# A nanobody against a bacterial ABM domain-containing protein

An arginine on a helix marks this site on a bacterial ABM domain-containing protein. Beside it, helix and strand residues form a hydrophobic patch, with acidic side chains and lysines nearby. The structures and binding outcomes here are all computed, with no affinity measurement behind them.

Target sequence: MVGGLKVILVKAGHEQEFERLFGELRETMREREPGCLLYALLRSQTNSRSYIVQEQYRDQASLDAHETSEHGKIYFPKIRAVLESITVEYFDVVIS

Starting nanobody: EVQLVESGGGLVQAGGSLRLSCVASGIILSSSPNAWYRQPPGNERDWVATIYGRSTSYADSVKGRFTVSRDNAKNTLYLQMNSLEPEDTATYYCWDFGRWIWGQGTLVTVSS

The two are predicted to dock like this:
């Protein structure tokens, strides 16, 4: 089981576009990624441009499928274009 | 600091060839899938090719003409482009799926 964390700062004025694009990606993932157990977008309560994405995948193959997916080829660059910054890290799930 | 730097673009006649390079620093390219995208003038950025391990995949428009490869010792991603057509004119970007980053892009112009 693989956990992931994205820490995101959205470009000023692009928050609604970011949330729309993320929502479209997330709906597509519900249909096409059975190995994705969690894909949640959280917005900071103190900085409206700051977000976290919480991720969980059944295994490495499921994360690989996510990263190389047909829908990712379309949505990932569109989402990246509205971000000021992003950091990404993946983790072994030790206790859940 | 994590950085991807594309190079090798230029002006080439239709039917010609170019080899693009993307040098990474601050990350190990082989730890994640890597891709080439391209942005034609006035258009959105389109997927071209992906490599992960020994697996490669290509957009239909470039199959048989383009080859993606990676030299892990040099931490460098390549795109060999053969039989170039005017429709291949674009700025080409490398992408790392693990860190969600682009390079600055390298311009390829294919003249008829």
């Amino acid at each position: 089981m693989v956990g992931g964390l994205k820490v995101i700062l959205v470009k000023a004025g692009h928050e609604q576009e970011f949330e729309r694009l993320f929502g479209e990606l997330r709906e597509t993932m519900r249909e096409r990624e059975p190995g994705c157990l969690l894909y949640a977008l959280l917005r900071s309560q103190t900085n409206s441009r700051s977000y976290i994405v919480q991720e969980q995948y059944r295994d490495q193959a499921s994360l690989d499928a996510h990263e190389t997916s047909e829908h990712g080829k379309i949505y990932f660059p569109k989402i990246r274009a509205v971000l000021e910054s992003i950091t990404v890290e993946y983790f072994d799930v030790v206790i859940s | 600091e994590v950085q991807l730097v594309e190079s090798g673009g230029g002006l080439v006649q239709a039917g010609g060839s170019l080899r693009l390079s993307c040098v990474a620093s601050g990350i190990i390219l082989s730890s994640s899938p890597n891709a080439w995208y391209r942005q034609p003038p006035g258009n959105e950025r389109d997927w071209v090719a992906t490599i992960y391990g020994r697996s490669t995949s290509y957009a239909d428009s470039v199959k048989g003409r383009f080859t993606v490869s990676r030299d892990n010792a040099k931490n460098t991603l390549y795109l060999q482009m053969n039989s170039l057509e005017p429709e291949d004119t674009a700025t080409y970007y490398c992408w790392d799926f693990g860190r969600w980053i682009w390079g600055q892009g390298t311009l390829v112009t294919v003249s008829s």

Numbering runs sequentially along each chain, without an antibody scheme. At the start, the binder's Trp100 in CDR3 lies against the target's Lys6, Phe76, Ile79, Arg80, Ile86 and Val88, and its backbone hydrogen-bonds to that arginine, Arg80. CDR1, CDR2 and several framework residues meet the helical part of the site. Each trial mutates the template, the best design so far, and is compared with it.

## Trial 1: S32H and F97H

With S32H in CDR1 and F97H in CDR3, the design ranks higher and becomes the template. The binder's Ser32 has no lasting contact, whereas His32 hydrogen-bonds to the target's Glu67 and rests against its Tyr90. His97 keeps the phenylalanine's contacts with target Glu67 and Phe76. The new CDR1 contacts plausibly outweigh the loss of a hydrogen bond from binder Tyr37 to the target's Lys73 backbone, though neither mutation is tested alone.

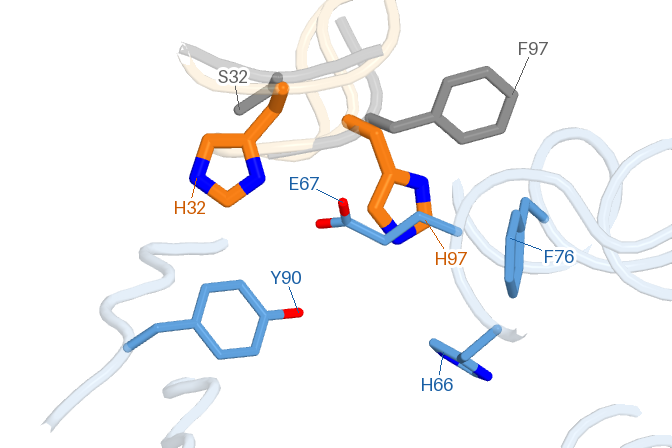
F97H and S32H, with old side chains in gray, new ones in orange and the target's His66, Glu67, Phe76 and Tyr90 in blue. Dashes in these pictures mark polar contacts in a single prediction; the text goes by what most predictions agree on, which may be fewer bonds.

## Trial 2: W95H

W95H in CDR3 ranks far lower. The template's Trp95 lies against the target's Arg80, but the histidine variant cannot be placed reliably. A smaller, more polar ring may be a poor substitute for the broad indole surface.

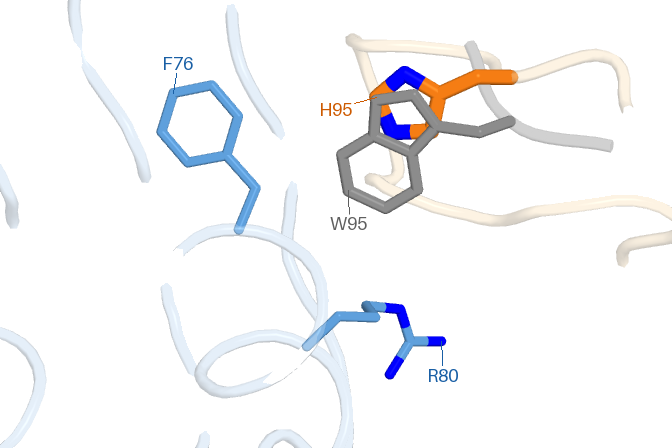
W95H beside the target's Phe76 and Arg80.

## Trial 3: Y52R and G98Y

Combining Y52R in CDR2 with G98Y in CDR3 is predicted to impair binding severely. Arg52 replaces the tyrosine's hydrogen bond to target Asp64 with a salt bridge. Gly98 only grazes target Val88, while Tyr98 reaches target Tyr90. Meanwhile the binder's His32 loses both Glu67 and Tyr90, so the added ring may be displacing it.

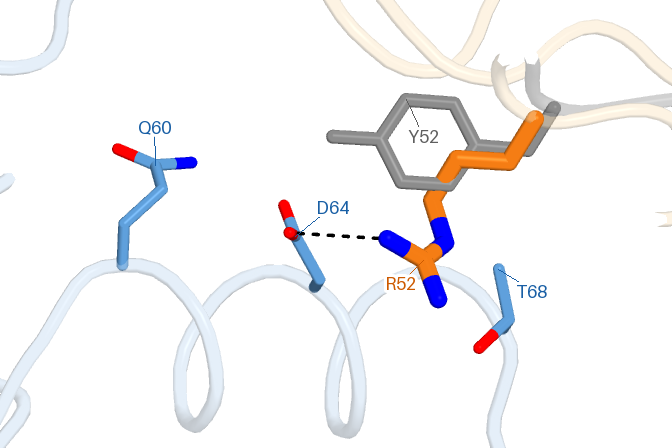
Y52R with the target's Gln60, Asp64 and Thr68.

## Trial 4: S57D and R99K

S57D in CDR2 and R99K in CDR3 are predicted to improve binding, and both carry forward. Ser57 only brushes the target's Lys73, whereas Asp57 forms a salt bridge with it, despite sitting near the target's negatively charged Glu70. Lys99, like the arginine, skims target Ile86 and Val88. The new charge pair is the likelier source of the gain.

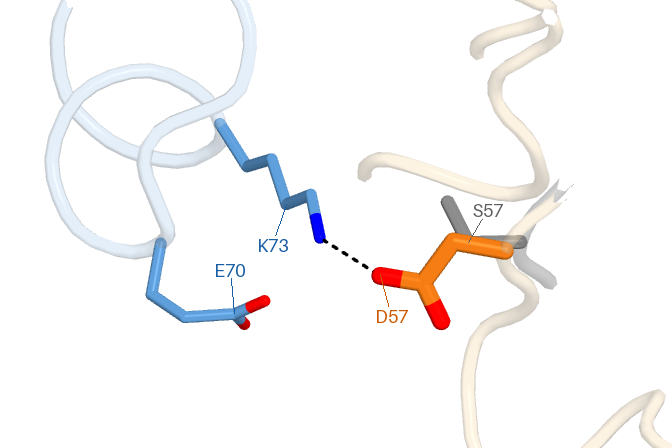
S57D near the target's Glu70 and Lys73.

## Trial 5: H97Y and G98S

The CDR3 pair H97Y and G98S leaves the ranking essentially unchanged, and the template stays. Tyr97 meets target Glu67 and Phe76 just as histidine does. Ser98 adds faint contacts with target Glu67 and Tyr90 to the glycine's brush with Val88. Binder His32 again loses its contacts, here without a net penalty, so that loss alone probably does not explain trial 3.

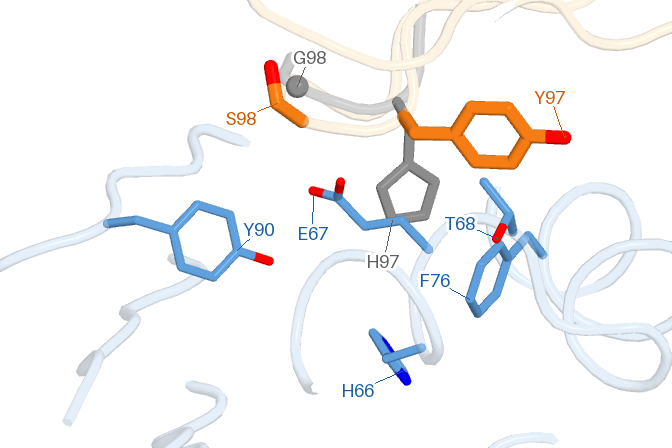
H97Y and G98S among the target's His66, Glu67, Thr68, Phe76 and Tyr90.

## Trial 6: Y52R and K99Y

Paired with K99Y, Y52R ranks far below the template. Arg52 again trades a hydrogen bond for a salt bridge to target Asp64, and also touches target Thr68. Tyr99 keeps only a glancing contact with target Ile86, losing the lysine's with Val88. These contacts do not explain the drop. Arginine is common to two poor results, but is never tried alone.

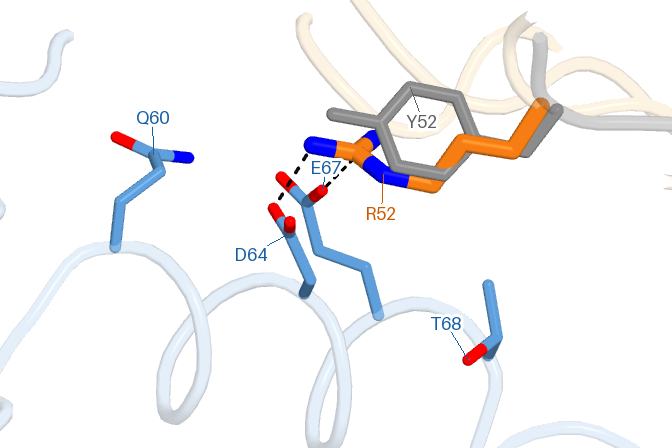
Y52R with the target's Gln60, Asp64, Glu67 and Thr68.

## Trial 7: D57E and W100R

A large loss of predicted binding follows D57E and W100R. The variant has no dependable bound arrangement to compare with the template's Asp57 salt bridge and Trp100 contacts. Glutamate preserves the charge at 57, while arginine puts a positive charge into a hydrophobic patch flanked by the target's Lys6 and Arg80. W100R is therefore the stronger suspect.

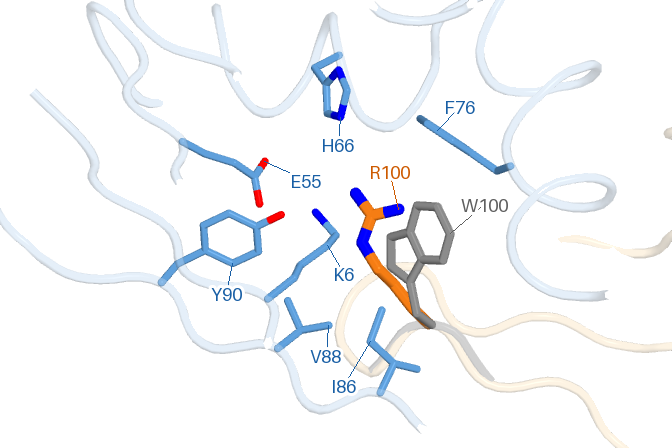
W100R, laid onto the earlier design's pose, with the target's Lys6, Glu55, His66, Phe76, Ile86, Val88 and Tyr90.

## Trial 8: I101D

I101D in CDR3 ranks higher and joins the template. Ile101 makes only slight contact with the target's Arg80, whereas Asp101 forms a salt bridge with it. As this is the sole mutation, the gain belongs to the aspartate, most likely through that charge pairing.

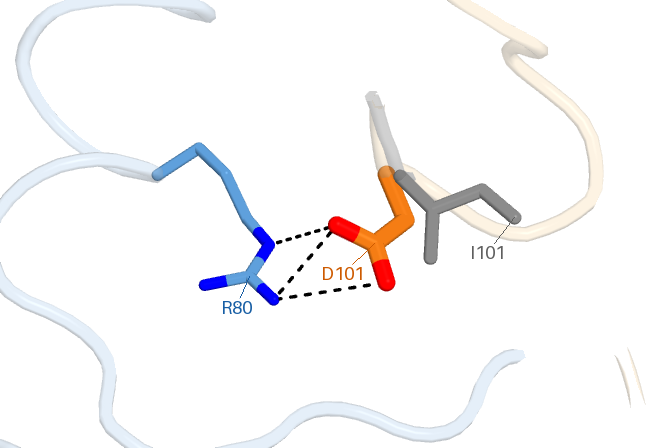
I101D next to the target's Arg80.

## Trial 9: G98S and D101W

Together, G98S and D101W are predicted to impair binding greatly. Trp101 gives up the salt bridge and only grazes target Arg80 and Ile86. Ser98, like glycine, hardly meets target Val88. Binder Lys99 gains a hydrogen bond to the Val88 backbone, which appears not to make up for the missing charge pair.

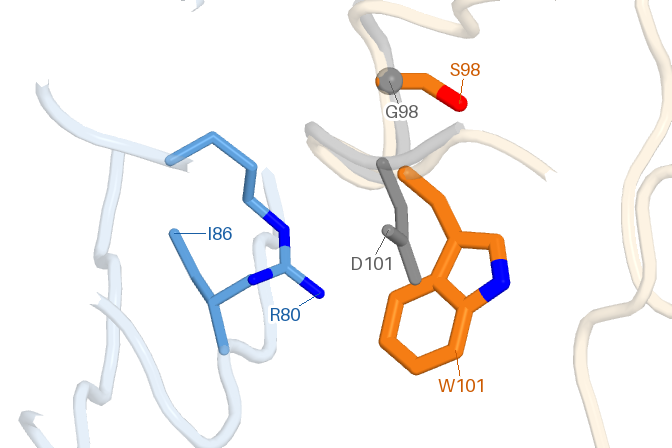
D101W and G98S, shown with the target's Arg80 and Ile86.

## Trial 10: P33T and W100F

The design with P33T in CDR1 and W100F ranks much lower. Thr33 hydrogen-bonds to target Glu67 but loses the proline's packing against Glu67 and Thr68. Phe100 retains most of the tryptophan's contacts, including the backbone hydrogen bond, but no longer reaches target Val88. The smaller ring may underfill the patch, though either mutation could be responsible.

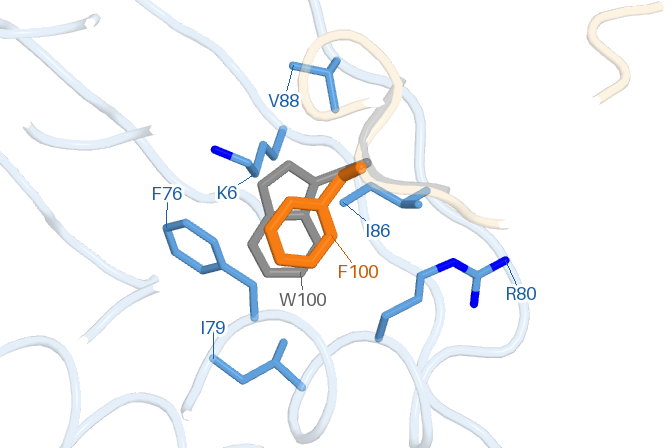
W100F among the target's Lys6, Phe76, Ile79, Arg80, Ile86 and Val88.

## Trial 11: H32S and D101I

Restoring two starting residues with H32S and D101I lowers the ranking. Neither Ser32 nor Ile101 holds a stable contact, so the interactions with the target's Glu67 and Tyr90 and the salt bridge to its Arg80 disappear. This agrees with trials 1 and 8, without separating the two positions.

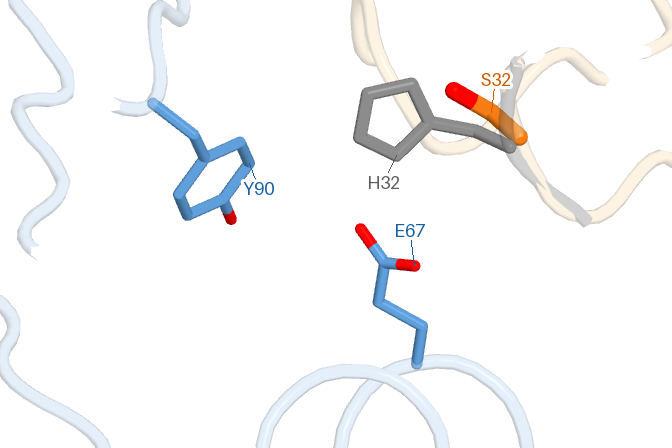
H32S with the target's Glu67 and Tyr90.

## Trial 12: D57N and H97N

D57N with H97N is predicted to impair binding sharply, and the complex cannot be modelled with certainty. Asn57 lacks the charge that pairs with target Lys73, and Asn97 lacks the ring that lies against target Glu67 and Phe76. Either loss could matter.

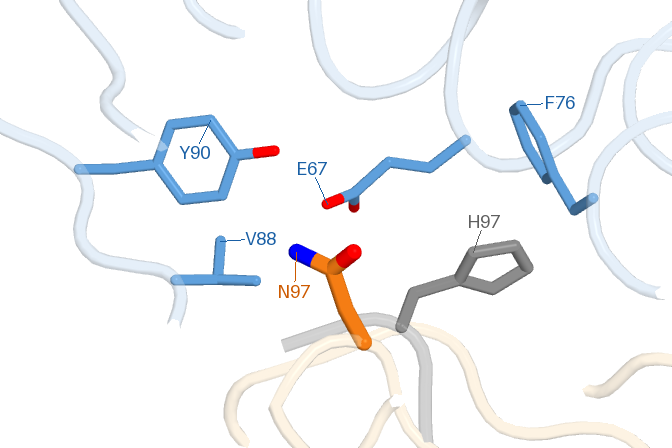
H97N, laid onto the earlier design's pose, near the target's Glu67, Phe76, Val88 and Tyr90.

## Trial 13: P33A and Y52K

Introducing P33A and Y52K raises the ranking, and both enter the template. Unlike proline, Ala33 has a backbone NH to donate, and its backbone now hydrogen-bonds to target Glu67, though contact with Thr68 goes. Lys52 replaces the tyrosine's hydrogen bond and packing at target Asp64 with a salt bridge. Arginine makes that bridge too, so charge alone cannot explain the gain.

The interface also shifts elsewhere. Binder His32, Trp95 and Trp100 gain packing against target Glu67, Phe76 and Leu83, respectively, while binder Glu44 loses its salt bridge to target Lys78.

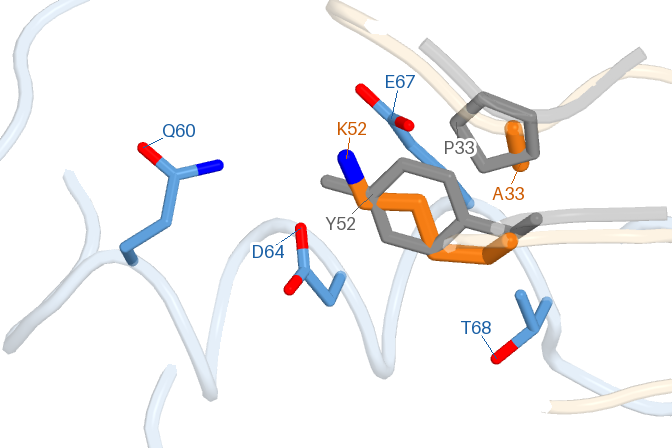
P33A and Y52K with the target's Gln60, Asp64, Glu67 and Thr68.

## Trial 14: H32F

H32F ranks lower. Phe32 still lies against the target's Glu67 and Tyr90, but cannot make the histidine's hydrogen bond to Glu67. Binder Lys52 gains a salt bridge to that glutamate and contact with target Thr68, while binder Trp100 loses target Leu83. The result suggests that the polar ring at 32 supplies more than bulk.

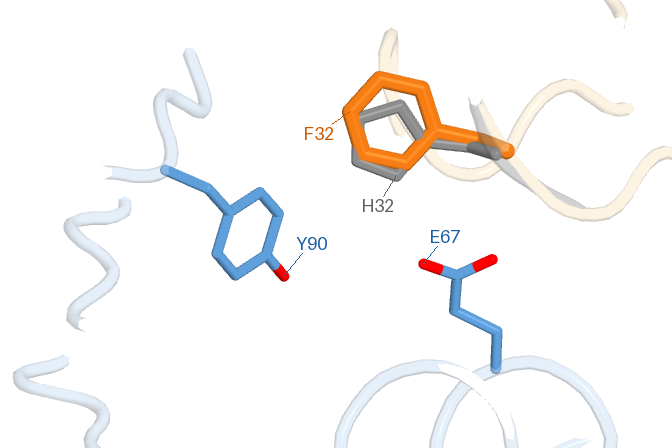
H32F beside the target's Glu67 and Tyr90.

## Trial 15: D57T and G98S

With D57T and G98S, predicted binding falls steeply. Thr57 only brushes target Lys73, losing the salt bridge, and Ser98 keeps the glycine's marginal contact with target Val88. Binder Lys52 gains a salt bridge to target Glu67. Since G98S is tolerated in trial 5, losing the aspartate is the likelier cause.

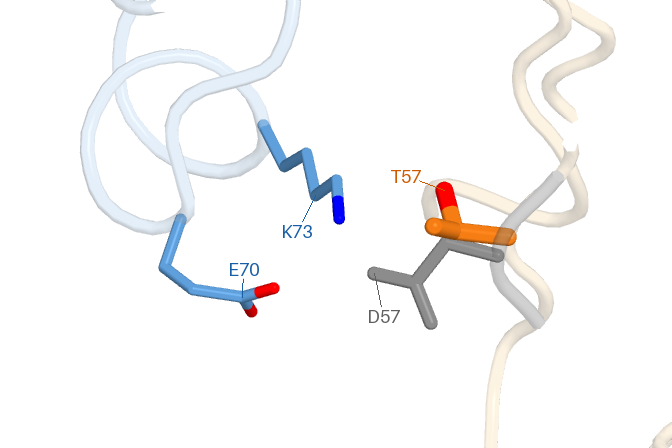
D57T near the target's Glu70 and Lys73.

## Trial 16: W95F

W95F ranks about level with the template and is not adopted. Trp95 contacts the target's Phe76 and Arg80, whereas Phe95 only skims Arg80. Binder His97 gains a hydrogen bond to the target's Glu67 backbone, and binder Lys52 loses its bridge to target Asp64. Compared with histidine in trial 2, on an earlier template, this suggests that a hydrophobic ring matters more here than the full indole.

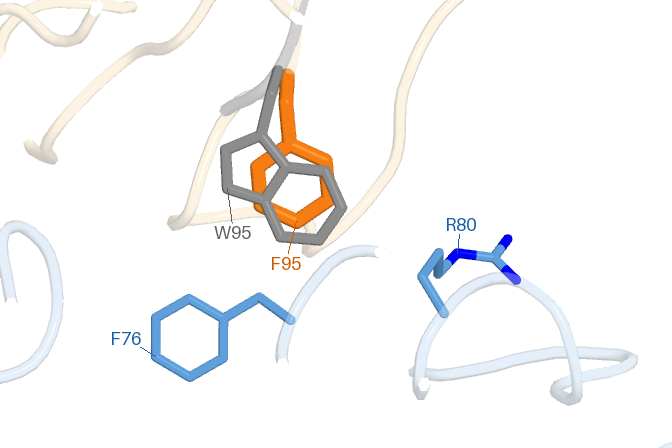
W95F with the target's Phe76 and Arg80.

## The final design

The best design comes from trial 13 and carries S32H, P33A, Y52K, S57D, F97H, R99K and I101D. It ranks far above the start, and its interface is predicted with confidence.

Final nanobody: EVQLVESGGGLVQAGGSLRLSCVASGIILSSHANAWYRQPPGNERDWVATIKGRSTDYADSVKGRFTVSRDNAKNTLYLQMNSLEPEDTATYYCWDHGKWDWGQGTLVTVSS

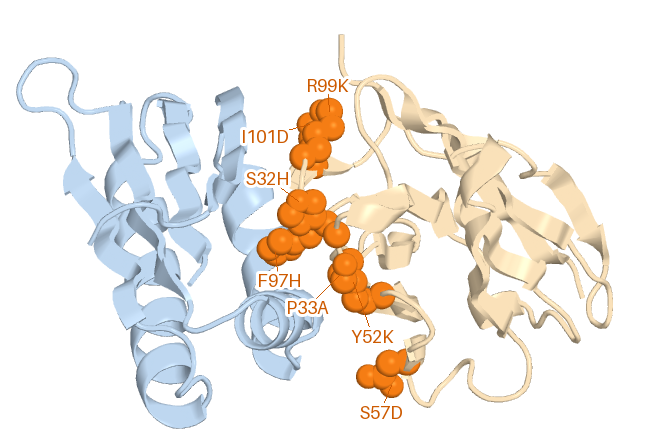
The whole final complex, with the target in pale blue, the binder in pale orange and side chains that differ from the start as orange spheres.

## What this target wants from a binder

The predictions favor an aromatic core with matched charges around it. Binder Trp100 covers the hydrophobic patch and, with Trp95 and Trp102, surrounds the target's Arg80. Position 95 accepts tryptophan or phenylalanine, and position 97 appears to need a ring against target Phe76. Binder Tyr37 and Trp47 add framework contacts with target Pro77 and Lys73.

At the polar edges, the predictions favor binder Asp101 opposite target Arg80 and binder Asp57 opposite target Lys73. Target Glu67 suits a hydrogen-bonding histidine at 32 and alanine at 33, the latter tested only alongside Lys52, which faces target Asp64.

The clearest substitutions to avoid are histidine at 95 and phenylalanine at 32. Arginine at 52, tyrosine at 98 or 99, replacing Trp100 and removing either aspartate also look unfavorable, though that evidence rests largely on paired mutations.